A binder for this site on a SnoaL-like domain-containing protein from Pseudomonadota faces a mixed chemical problem. It has to cover strands rich in aromatic side chains, while also accommodating charged groups and the exposed backbone of nearby loops.

The target sequence is: MSTENSLQKSPNLPEFLQPIFQCIDKKDFESLDRFFTDDFRLYFAHYTLQGIKQGIGFVGAFDLRLPKYEHVMGDIYVGEHLTYFDGVLRVWLPDETVIETPFWDKIEVDPSTGKISTMYAIFSIAAVPEAYWKDLKPEDFA

The starting binder, 64 residues folded into two helices, is: MSDEEFASYFMEAVAQVRALNEAFAEDLEDGDEDSSEISEEAKEEFEEIYKEAKEAFEELVEDD

All structures and outcomes here are computed predictions, and none has been checked by experiment. Each mutant is compared with the parent, meaning the best design up to that point.

## Mutant 1

What happens with F10Y and K43I? The mutant scores level with the parent, which is kept. In binder helix 1, the hydroxyl of Tyr10 allows a hydrogen bond to the backbone of target Lys106, but the ring loses contact with target Tyr120. In helix 2, Ile43 rests on target Ala126 and Ala127, as the lysine does.

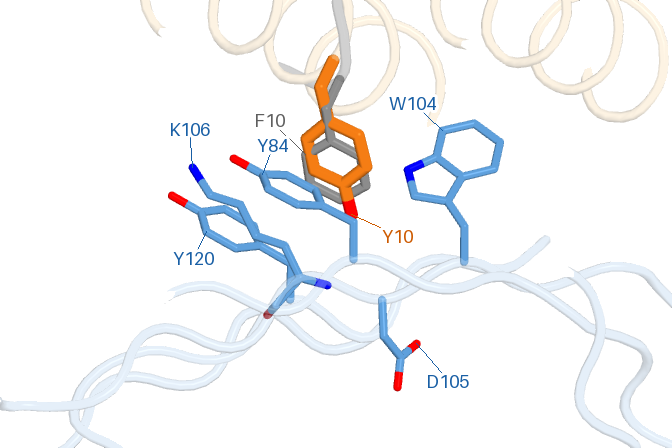
F10Y near target Tyr84, Trp104 and Lys106, with the old side chain gray, the new one orange and target residues blue. Each close-up shows one of several predicted models, with close polar atoms joined by dashes; some don't hold up in repeat predictions, and the text doesn't count them.

## Mutant 2

How do F6Q and A13G fare in helix 1? Predicted affinity is essentially unchanged. Gln6 gives up the phenylalanine's contact with target Tyr84 but hydrogen-bonds to the backbone of target Leu7. Gly13 hardly reaches target Trp104, which binder Val14 now meets, so gains may offset losses.

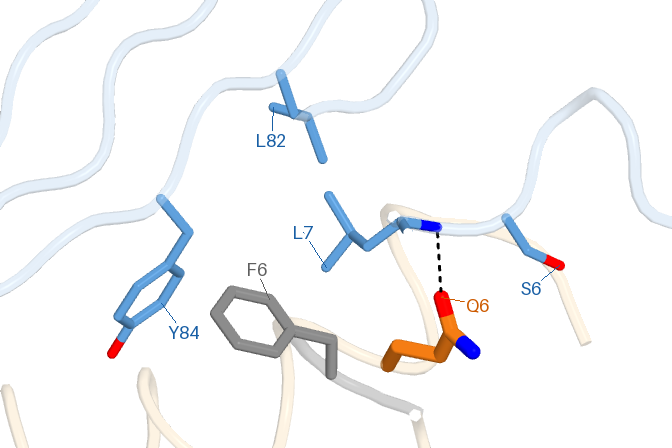
F6Q beside target Ser6, Leu7 and Tyr84.

## Mutant 3

What do F6L and M11L do? Predicted affinity increases, and this mutant becomes the parent. Leu6 only grazes target Leu7 and Tyr84, while Leu11 keeps the methionine's contact with target Tyr120. Binder Lys54 and Phe57 gain contact with target Trp104. Helix 2 may be seated better, but the local contacts do not explain the gain.

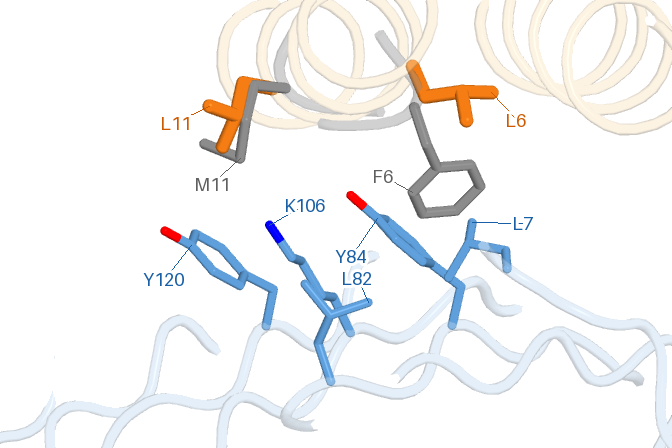
F6L and M11L with target Leu7, Tyr84 and Tyr120.

## Mutant 4

What follows from D3K and N21S? The modelled interaction gets much weaker. The parent's Asn21, in helix 1, lies against target His46 and Ile125 and hydrogen-bonds to the backbone of target Phe123 and Ile125. Serine, probably too short, keeps only the histidine contact. Binder Lys3 also loosens a peripheral contact with target Asn5, seemingly the smaller loss.

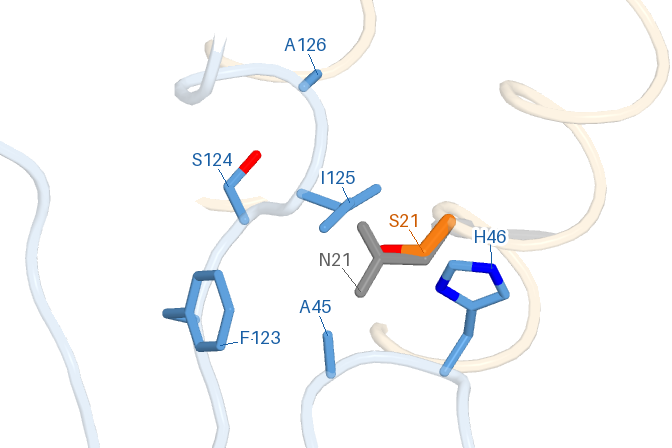
N21S among target His46, Phe123 and Ile125.

## Mutant 5

How does helix 2 respond to F46M and E58R? The mutant scores below the parent. Binder Phe46 spans target Pro102, Phe123 and Ser124, whereas methionine reaches only the serine. Arg58 removes a negative charge near target Asp75 and Asp86, yet forms no salt bridge, and binder Lys54 loses its own to Asp75. Either substitution could be responsible.

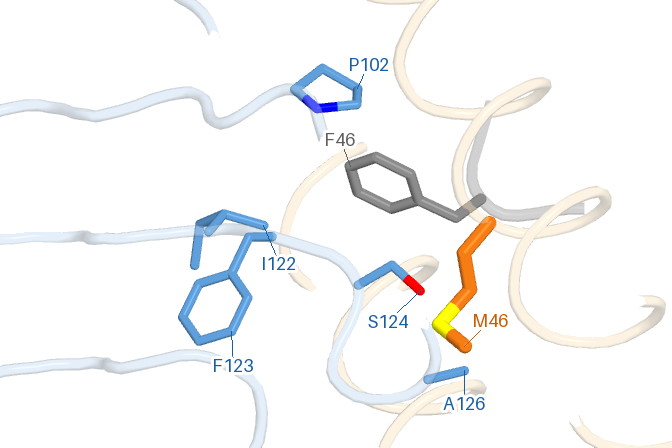
F46M near target Pro102, Phe123 and Ser124.

## Mutant 6

What is the effect of R18Q with F57I? Predicted affinity decreases. In helix 1, Gln18 loses the arginine's hydrogen bonds to target Thr48 and the Tyr47 backbone. In helix 2, Phe57 lies against target Tyr77, Tyr84 and Trp104, but the smaller isoleucine retains only Tyr84. Both losses plausibly matter.

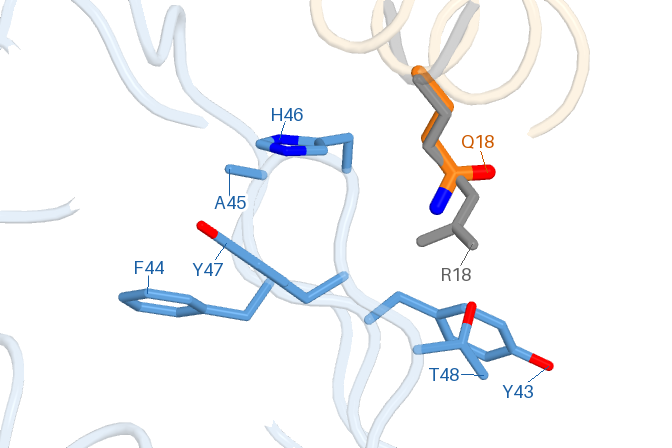
R18Q beside target His46, Tyr47 and Thr48.

## Mutant 7

Where do D3E and F46A leave the binder? It scores far below the parent. Binder Glu3 keeps its contact with target Asn5 and adds Leu82, so suspicion falls on Ala46. Its methyl group scarcely reaches target Ser124 and leaves Pro102 and Phe123 behind. Binder Tyr50 and Lys54 also lose target Trp104, suggesting that the ring helps position helix 2.

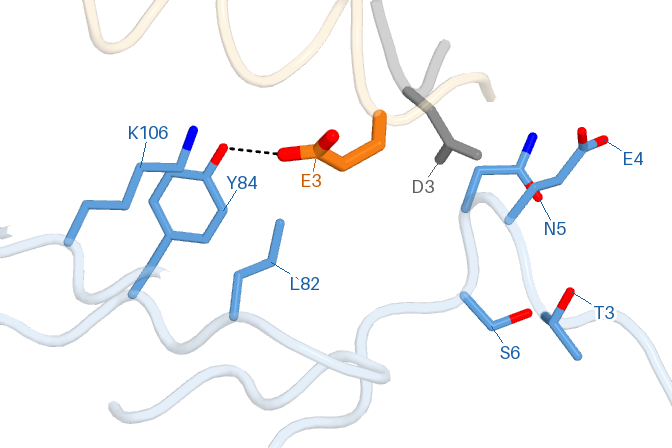
D3E near target Asn5 and Leu82.

## Mutant 8

What comes of D3H and A42S? The modelled interaction is about as strong as before. Binder His3 meets target Asn5 as aspartate does, and Ser42 in helix 2, like alanine, only brushes target Ala126. Both positions appear to lie at the rim.

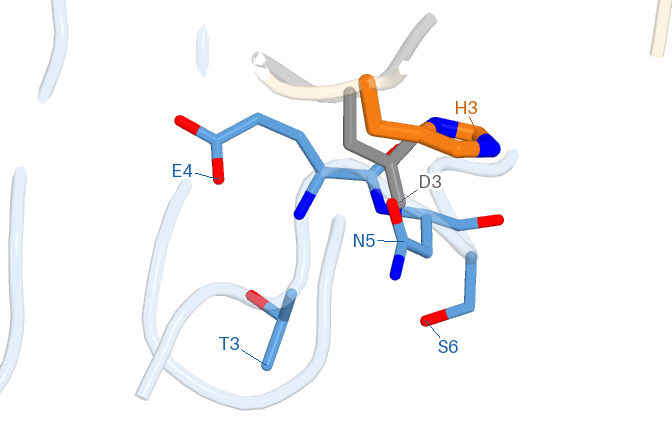
D3H beside target Glu4, Asn5 and Ser6.

## Mutant 9

How do R18K and E22Q compare with the parent? They score about the same. Binder Lys18 loses the bond to the backbone of target Tyr47 but still hydrogen-bonds to Thr48, and both it and binder Gln22 stay against target His46. Neither the guanidinium at 18 nor the carboxylate at 22 seems essential.

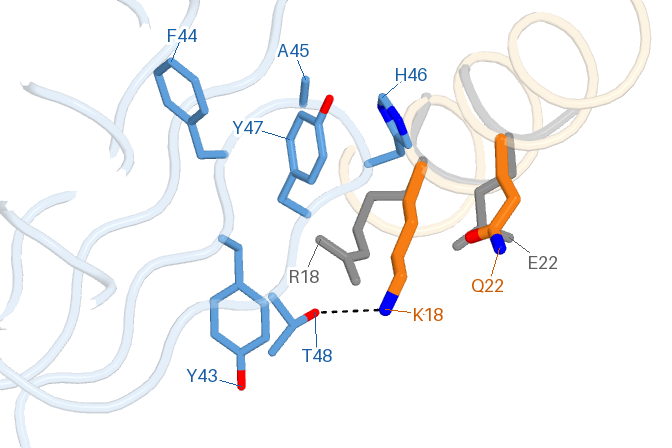
R18K and E22Q around target His46, Tyr47 and Thr48.

## Mutant 10

What happens when F10L joins N21W? Predicted affinity decreases sharply. The mutant cannot be placed reliably on the target, so any explanation rests on the parent. Leucine would remove the ring lying against target Tyr84, Trp104 and Tyr120, while tryptophan would put a bulky indole where a small amide bonds to the target's backbone.

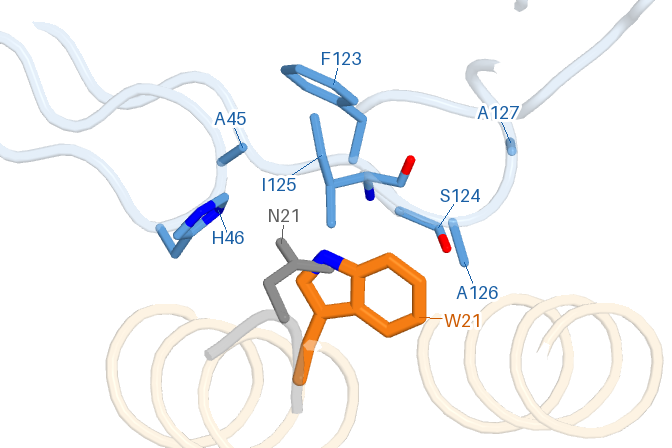
N21W laid onto the parent's pose, near target His46, Phe123 and Ile125.

## Mutant 11

What do A13L and F46M produce? The mutant falls far below the parent in score. Binder Leu13 makes fuller contact with target Trp104 than alanine does, but Met46 again abandons target Pro102 and Phe123. The drop exceeds that of mutant 5, so the larger side chain at 13 may add a cost, though its contacts do not show one.

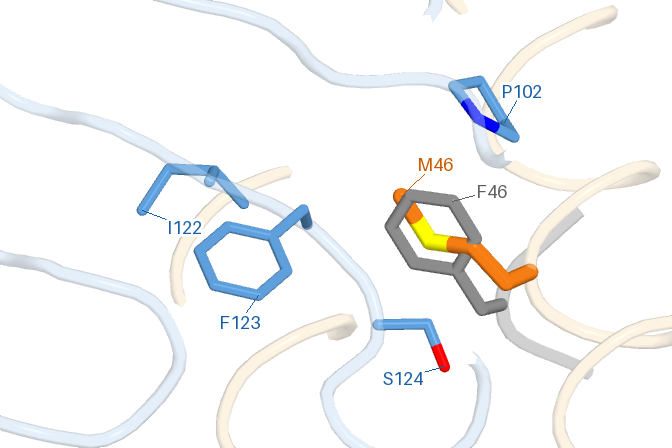
F46M with target Pro102, Phe123 and Ser124.

## Mutant 12

How do N21D and F46K perform? The modelled interaction becomes far weaker. Binder Asp21 still touches target His46 and Ile125 but loses both backbone hydrogen bonds, probably because a carboxylate cannot donate as an amide does. Binder Lys46 hydrogen-bonds to target Ser124 but leaves Pro102 and Phe123. The two costs cannot be separated.

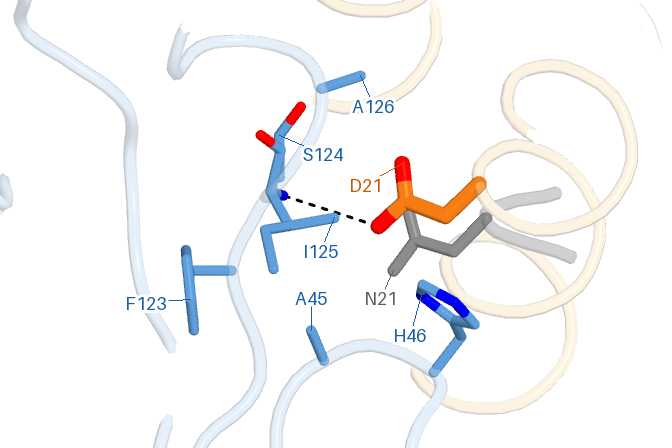
N21D beside target His46, Phe123 and Ile125.

## Mutant 13

What changes with R18H and L28R? Predicted affinity holds steady. Binder His18 trades the arginine's hydrogen bonds for one to the backbone of target His46. Farther along helix 1, Arg28 gives up the leucine's contact with target Trp133 but forms a salt bridge with Glu130. These exchanges may roughly balance.

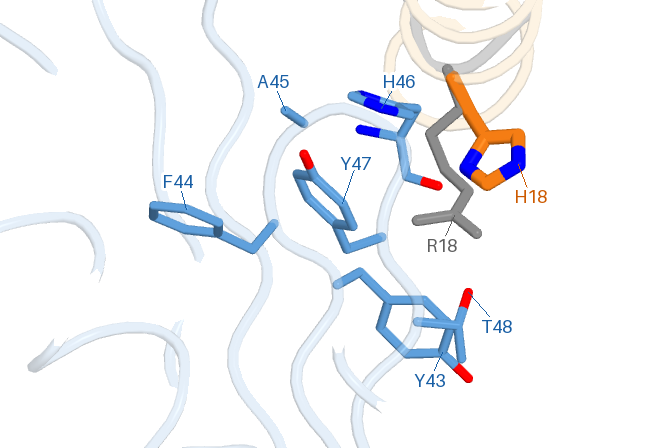
R18H near target His46, Tyr47 and Thr48.

## Mutant 14

What results from N21K and F57E? The mutant scores far below the parent, and its binding geometry is too uncertain to read. Judging from the parent, Lys21 would put a long, charged chain in place of an amide bonded to the target's backbone, and Glu57 would bring a carboxylate against the target's aromatic rings.

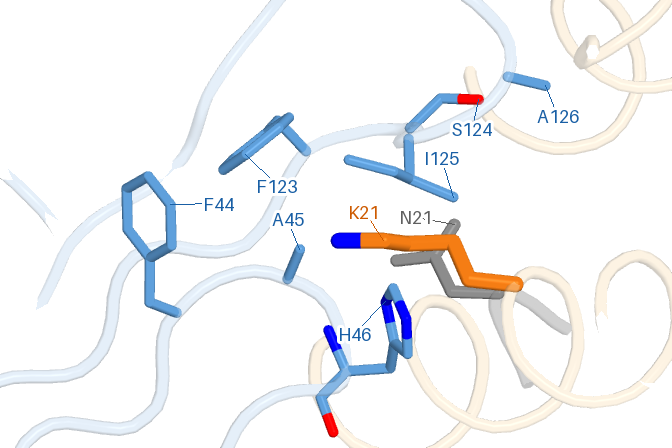
N21K laid onto the parent's pose, near target His46, Phe123 and Ile125.

## Mutant 15

How does the binder take D3S and K43Y? The modelled interaction neither strengthens nor weakens appreciably. Binder Ser3 shifts from target Asn5 to Glu4. Binder Tyr43 keeps target Ala127 and exchanges Ala126 for Pro102 and Ser124. Lost contacts at binder Ala53 and Phe57 may cancel any benefit from the ring.

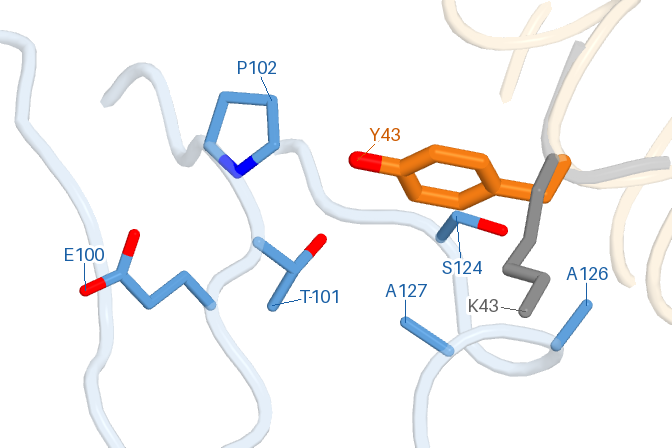
K43Y among target Pro102, Ser124, Ala126 and Ala127.

## Mutant 16

What do F10Y and K43I do on a parent carrying Leu6 and Leu11? This time predicted affinity increases, and the mutant becomes the parent. Binder Tyr10 keeps all the phenylalanine's contacts, including target Tyr120, and hydrogen-bonds to the backbone of target Trp104 and Lys106. Binder Ile43 offers a nonpolar surface to target Ala126 and Ala127. The contrast with mutant 1 suggests that the leucines let the tyrosine settle differently, although Ile43 may share the credit.

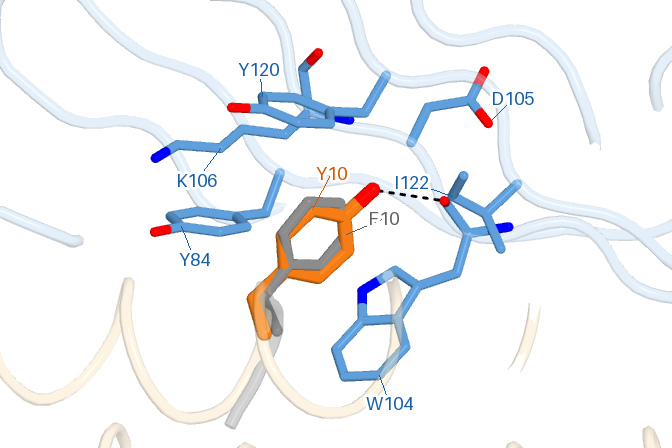
F10Y with target Tyr84, Trp104, Lys106 and Tyr120.

## Mutant 17

What is the outcome of A25L and F57Y? The modelled interaction gets markedly weaker. Leu25, in binder helix 1, keeps target Trp133 and adds His46, while binder Tyr57 retains target Tyr84 and Trp104. These contacts do not account for the drop. Crowding at 25 or a poorly accommodated hydroxyl at 57 is possible.

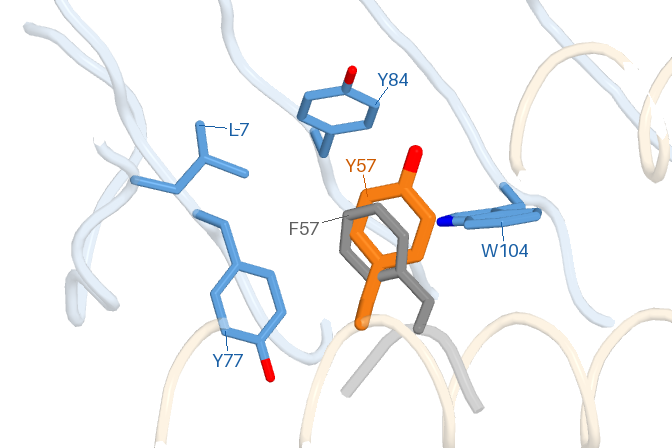
F57Y near target Tyr77, Tyr84 and Trp104.

## Mutant 18

How do A7L and L11I fare in helix 1? The mutant scores below the parent, which is retained. Binder Leu7 gains contact with target Lys106, and Ile11 stays on target Tyr120. However, binder Asp3 loses contact with target Asn5 and a bond to the Ser6 backbone, hinting that added bulk or branching shifts the start of the helix.

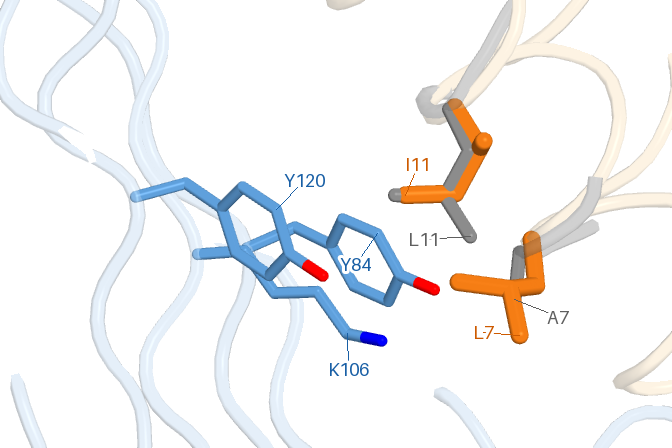
A7L and L11I beside target Tyr84, Lys106 and Tyr120.

## What the target asks of a binder

The best design is mutant 16, which carries F6L, F10Y, M11L and K43I and scores far above the start, with a confidently predicted interface.

Its sequence is: MSDEELASYYLEAVAQVRALNEAFAEDLEDGDEDSSEISEEAIEEFEEIYKEAKEAFEELVEDD

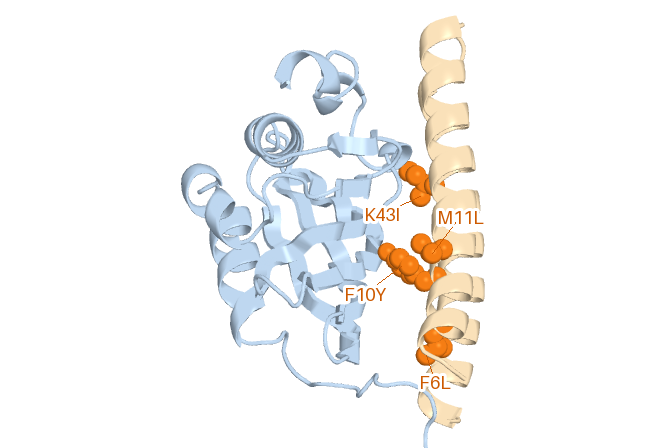
The final complex, with the target pale blue, the binder pale orange and side chains that differ from the start as orange spheres.

The predictions favor asparagine at binder position 21, whose amide bonds to the backbone of target Phe123 and Ile125. They favor phenylalanine at 46, against target Pro102 and Phe123, and at 57, against target Tyr84 and Trp104. Every mutant replacing one of these scores lower, though always alongside a second substitution. Tyrosine at binder position 10 combines ring packing with backbone hydrogen bonds, and is favored in company with Leu6, Leu11 and Ile43.

Binder position 18 accepts arginine, lysine or histidine, each making a hydrogen bond around target His46 to Thr48, and positions 3, 22, 28, 42 and 43 allow some variety. The predictions argue against changing the size or charge of binder Asn21, removing the rings at 10, 46 or 57 and, more tentatively, adding a hydroxyl at 57 or enlarging the alanines at 7, 13 and 25.